# A minibinder against a Spodoptera FLYWCH-type domain-containing protein

The starting design is a 67-residue, three-helix minibinder that lies against the strands and loops of its target, a FLYWCH-type domain-containing protein from Spodoptera.

Starting design: DFFEYMLAKPPRGMAVILQMMLDALNRRIKELEKSGSPELERVKRMRRMVRSMMNQAIKVIDDQENN

Target: MVNAKIITLINGKKRLLYQSHTYFVRYETKNETRWSCSHFPKCKASLYANNNQIVTKIIGEHCHGTKKLYVSATGHYVVY

Computed backbone of the complex, before any changes:
């Protein structure tokens, strides 16, 4: 089972990595965060995850393929 | 092919290549510092140039994203 994971990009920004797609924070509440695809608004896929990064709802479908990752020696990510 | 994919997406593909180079240069610099090698300053200059190119690639990527 593959869970969501928060990663740090080489530019310092945070993203959620889930099923080979990345997401940025759209808004937060006390109990959940809504994440939108990094290609928003062109890609309208999004999801909700709780504070333990468990995905609770998936909205829409991606309009593009999955992403690939390079992880630097310091643990930072380049998504491509 | 990883390399072909990299070249087809210039700013992100360039960032991957440049980050790979930075990782290798940092590793080499650590080795040269331990050995006291006269090549240290030359390799540091190469790292500075690659880092400058990476900063430009990051700026292009940031300009393309809406967040």
């Amino acid at each position: 089972m593959v869970n969501a994971k928060i990663i740090t990009l080489i530019n310092g920004k945070k993203r959620l990595l889930y099923q080979s797609h990345t997401y940025f924070v759209r808004y937060e509440t006390k109990n959940e965060t809504r994440w939108s695809c990094s290609h928003f608004p062109k890609c309208k896929a999004s999801l909700y995850a709780n504070n333990n990064q468990i995905v609770t709802k998936i909205i829409g479908e991606h309009c593009h393929g999955t992403k690939k990752l390079y992880v630097s020696a310091t643990g930072h990510y380049v998504v491509y | 092919d990883f390399f072909e994919y990299m070249l087809a997406k210039p700013p992100r593909g360039m960032a991957v290549i440049l980050q790979m180079m930075l990782d290798a240069l940092n590793r080499r610099i650590k080795e040269l510092e331990k050995s006291g090698s006269p090549e240290l300053e030359r390799v540091k200059r190469m790292r500075r140039m690659v880092r400058s190119m990476m900063n430009q690639a990051i700026k292009v990527i940031d300009d393309q994203e809406n967040n």

Binder helix 2 runs across target Y70, S72, A73, V78 and Y80, and helix 1 also reaches target Y80. Helix 3 meets the target loop at I10 and N11, and the binder's C-terminal tail extends to target K13, R15 and F24. All structures and outcomes here come from comparing computed models, and none is measured.

Every change is to a binder residue, and each variant is built on and compared with the template, the best design so far.

## Helix 2 and the C-terminal end

I58→S/N66→W is predicted to reduce affinity relative to the template, here the starting design. Binder I58 rests against target I10 and N11, while N66 only grazes target F40 and P41. The variant has no reliable pose. Lost nonpolar contact at position 58 is a plausible cause, but the tryptophan may also contribute.

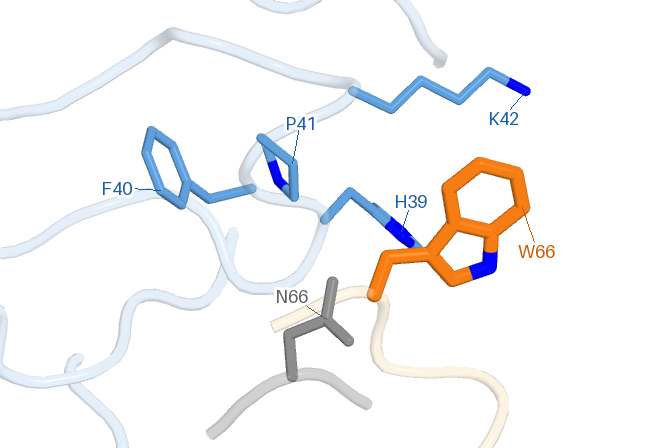
N66→W, overlaid on the template's pose near target H39, F40, P41 and K42, with the old side chain gray, the new one orange and target residues blue. The close-ups each come from a single predicted structure, whose polar contacts are dashed; some don't hold up in repeat predictions, and the text doesn't count them.

After D23→E/I58→E, predicted affinity is lower. Binder D23 hydrogen-bonds to target Y70 and the backbone of A73, and the variant cannot be placed with confidence. A longer side chain may overshoot those partners, and glutamate at 58 would put a charge beside nonpolar target I10. Either could explain the loss.

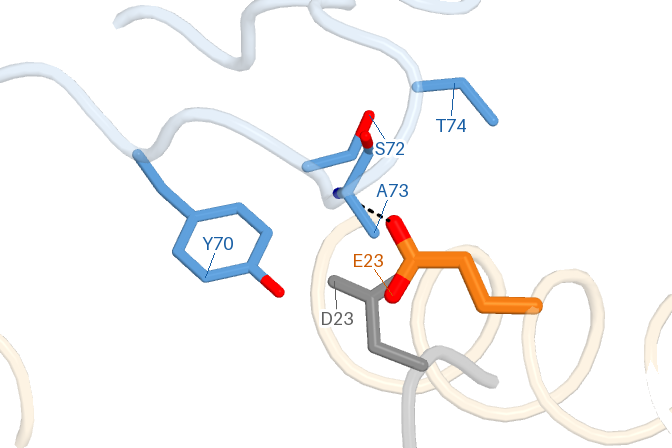
D23→E beside target Y70, S72, A73 and T74.

With Q19→D, the binder likely ranks below the template. Binder Q19 lies against target Y70 and S72. Where the aspartate sits is uncertain, but being shorter and charged, it probably covers this surface less well.

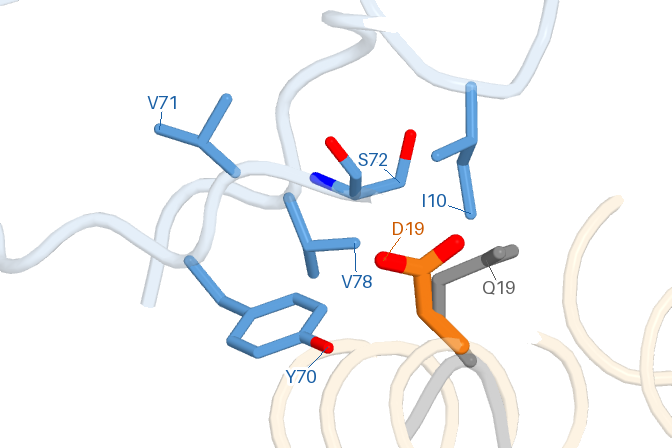
Q19→D on the template's pose, near target I10, Y70, S72 and V78.

The predicted effect of R12→K/M20→S on binding is unfavorable. Binder R12 leans on target Y80 and binder M20 on target Y70, and no dependable pose emerges for their replacements. Lysine keeps the charge whereas serine gives up most of a nonpolar side chain, though this pair cannot separate their effects.

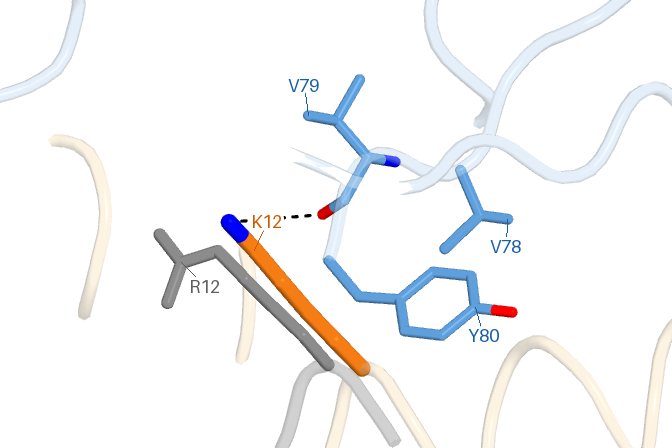
R12→K beside target V78, V79 and Y80.

In models of the complex, M20→S alone binds less favorably than the template. Its pose is unresolved, but the serine change is evidently enough for a loss. Methionine's flexible, sulfur-containing side chain probably suits the ring of target Y70 better than a small hydroxyl group does.

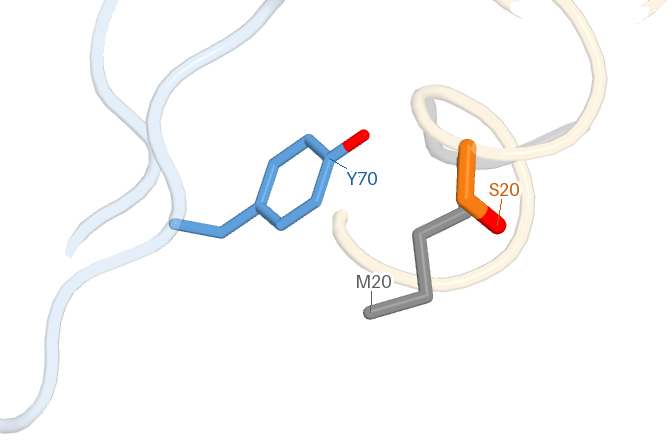
M20→S beside target Y70.

N67→D is predicted to weaken affinity for the target. Binder N67, the last residue, touches target F24 and makes a backbone hydrogen bond to target K13. An acid might seem suited to this basic neighborhood, but extra charge may sit poorly against the phenylalanine. The pose is too uncertain to tell, and the starting design remains the template.

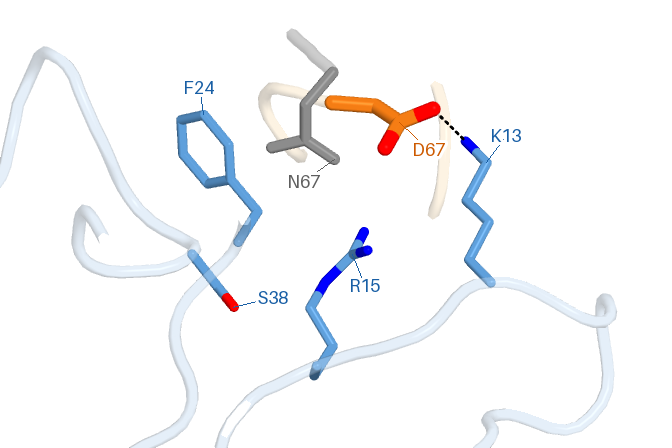
N67→D among target K13, R15, F24 and S38.

## Helix 3, the tail and the start of helix 2

After Q56→R, computed affinity is higher, and this variant becomes the template. Neither side chain at this helix 3 position makes steady contact with the target, and binder D62 loses its salt bridge to target K13. The contacts do not explain the gain.

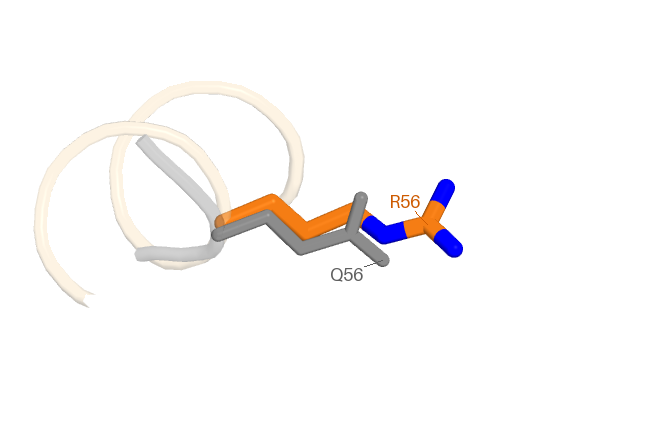
Q56→R, with no target residue near enough to draw.

With D62→N, the binder likely ranks far below the template. Binder D62, on helix 3, hydrogen-bonds to target N11, and the variant finds no trustworthy pose. Asparagine is about the same size but swaps an acceptor oxygen for a donor group and drops the charge. This suggests that the carboxylate matters even without the salt bridge.

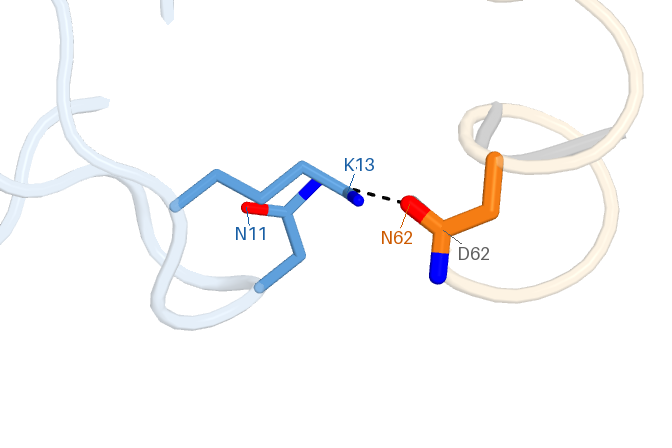
D62→N beside target N11 and K13.

The computed effect of P10→N/R12→N on binding is strongly favorable, and both changes are carried forward. Loop position 10 has no steady target contact before or after. Binder N12 keeps the contact with target Y80 and adds a hydrogen bond to the backbone of target V79, while binder E65 gains a salt bridge to target K13. A short amide is well suited to pairing with a strand's backbone, but removing the proline may also help the loop adjust, so neither change can take sole credit.

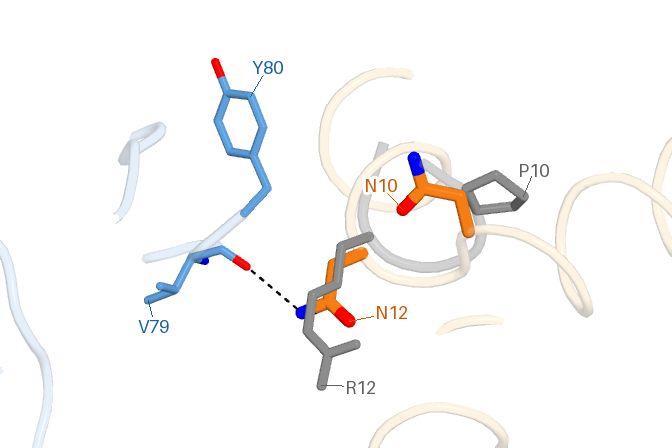
P10→N/R12→N with target V79 and Y80.

Modelled with the target, I61→V/E65→K binds far less favorably than the template. Binder I61 only brushes target N11, whereas E65 hydrogen-bonds to it and forms salt bridges with target K13 and R15. The new contacts are unresolved. Repulsion from those two basic residues is the likelier cause, although the valine is not tested separately.

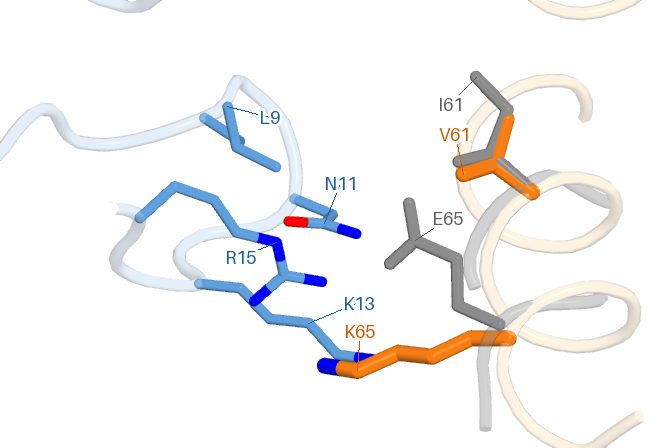
I61→V/E65→K on the template's pose, near target L9, N11, K13 and R15.

## The helix 2 face and the last residue

V16→A is predicted to enhance affinity, and it joins the template. Binder V16 touches target Y70, V78 and Y80. Alanine keeps the latter two, and binder D23 now rests against target Y70 as well as hydrogen-bonding to it. The smaller side chain may let helix 2 settle more closely onto the strands.

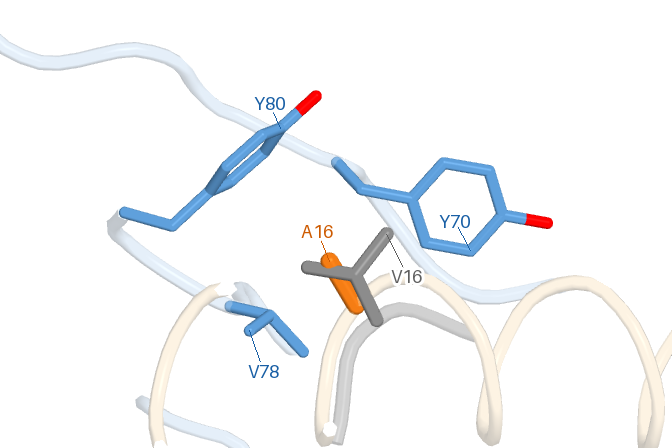
V16→A among target Y70, V78 and Y80.

After M20→S/N67→I, expected affinity is lower. Binder S20 still touches target Y70, and I67 still touches target F24, but the backbone hydrogen bonds from position 67 to target K13 and R15 are gone. Serine at 20 is already unfavorable alone on the starting design, so the isoleucine's share is unclear.

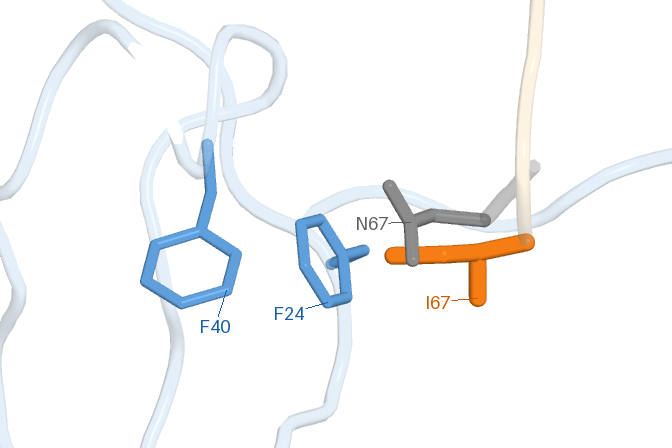
N67→I beside target F24 and F40.

With M20→D, the binder likely falls far below the template. The methionine that covers target Y70 is removed, and the model cannot settle on a pose. Together with the serine result, this suggests that the site prefers a long nonpolar side chain, with an added cost for pulling a charge out of water.

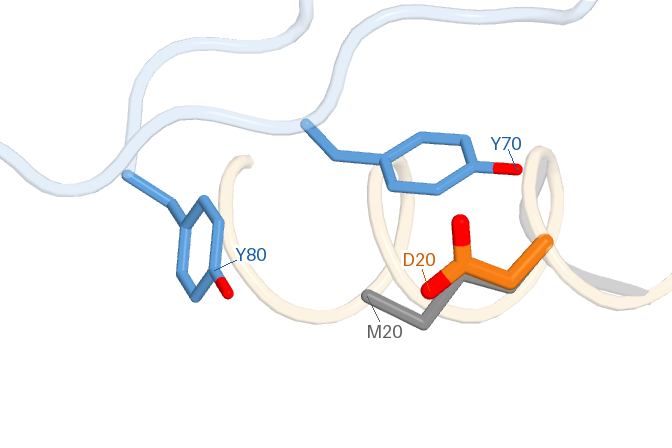
M20→D on the template's pose, near target Y70 and Y80.

The modelled effect of N12→E/M20→D on binding is strongly unfavorable. The pair replaces binder residues that engage target V79, Y80 and Y70, and leaves no reliable placement. Glutamate lacks asparagine's side-chain donor, but M20→D alone already causes a large loss, so little can be concluded about position 12.

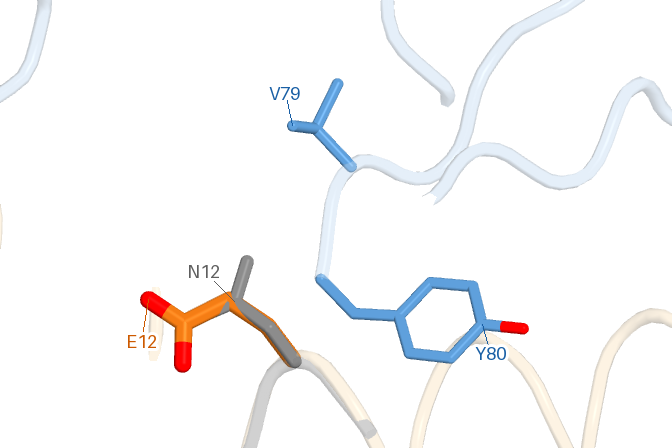
N12→E on the template's pose, near target V79 and Y80.

In the computed complex, A16→E binds far less favorably than the template. Binder A16 fits against target V78 and Y80, and the glutamate's position is uncertain. Since alanine also outperforms valine, the space is probably tight and poorly suited to a long, charged side chain.

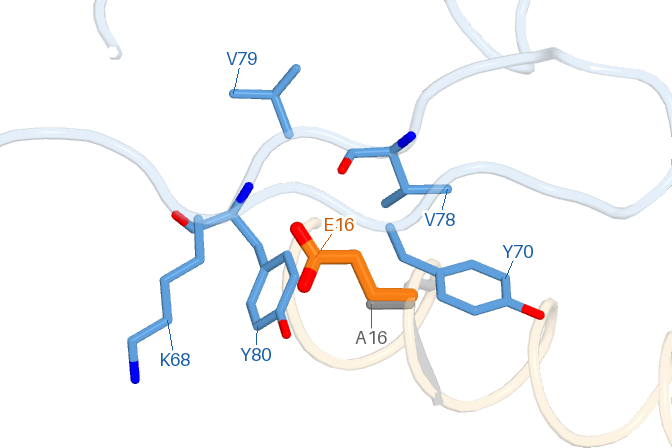
A16→E on the template's pose, near target K68, Y70, V78 and Y80.

D23→H is predicted to reduce affinity sharply. Binder D23 nestles against target Y70, S72 and A73, hydrogen-bonding to the tyrosine and to the alanine's backbone. The variant has no convincing pose, and a bulky imidazole ring probably cannot reproduce the bonds of a compact carboxylate.

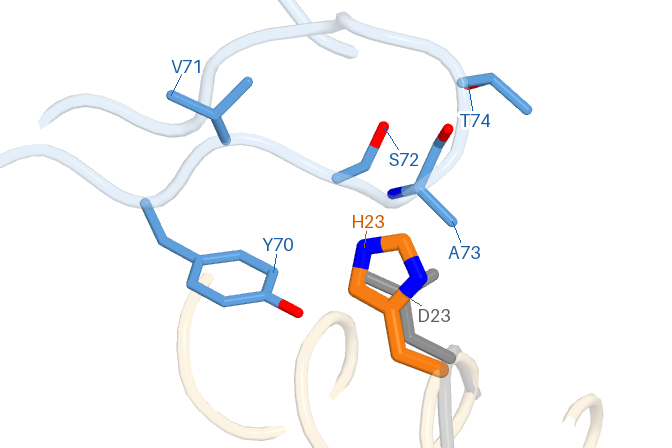
D23→H on the template's pose, near target Y70, S72, A73 and T74.

After A16→E/Q19→N, predicted affinity is far lower. In this template, binder Q19 spans target I10, Y70, S72 and V78, next to where A16 meets target V78 and Y80. The variant's contacts cannot be assigned. Asparagine may be too short for that span, but A16→E alone is enough for a large loss.

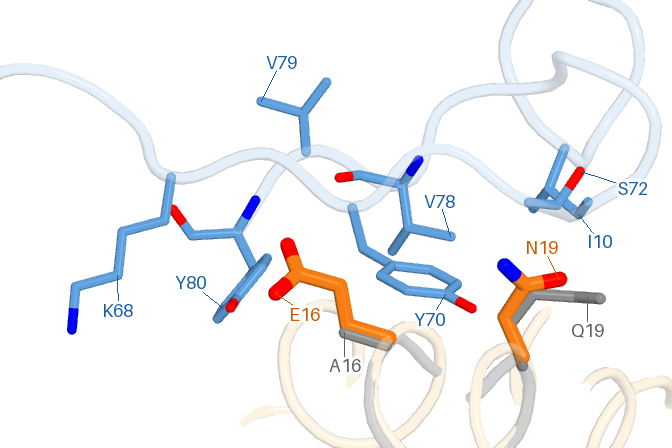
A16→E/Q19→N on the template's pose, near target I10, Y70, S72, V78 and Y80.

## The whole interface

The best design carries P10→N/R12→N/V16→A/Q56→R. It is predicted to bind far better than the starting design, and its interface is modelled with confidence.

Final design: DFFEYMLAKNPNGMAAILQMMLDALNRRIKELEKSGSPELERVKRMRRMVRSMMNRAIKVIDDQENN

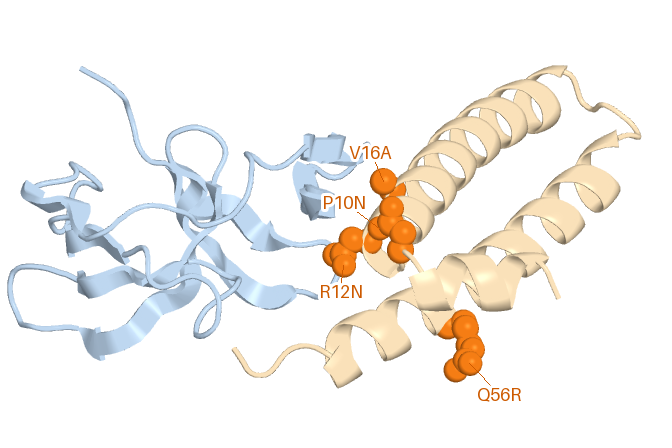
The final complex, with the target pale blue, the binder pale orange and the side chains that differ from the start as orange spheres.

Along helix 2, the predictions favor a close fit to the target surface around Y70 and Y80. That means a small alanine at binder position 16, a long neutral glutamine at 19, a nonpolar methionine at 20 and a compact, hydrogen-bonding aspartate at 23. Asparagine at 12 reaches the backbone of target V79 and is favored together with asparagine at 10. Arginine at 56 is also favored, without a contact to explain it.

On helix 3 and the tail, the favored design keeps nonpolar M54 and I58 against target I10, acidic D62 at target N11, and acidic E65 at target K13 and R15. Binder N67 lies on target F24 while its backbone bonds to those two basic residues. The support for positions 58 and 65 comes from paired changes, and that for 54 from contacts alone.

The predictions argue against adding acids at 16, 19, 20 or 67, shrinking 20 to serine, placing histidine at 23, neutralizing 62 and, probably, reversing the charge at 65.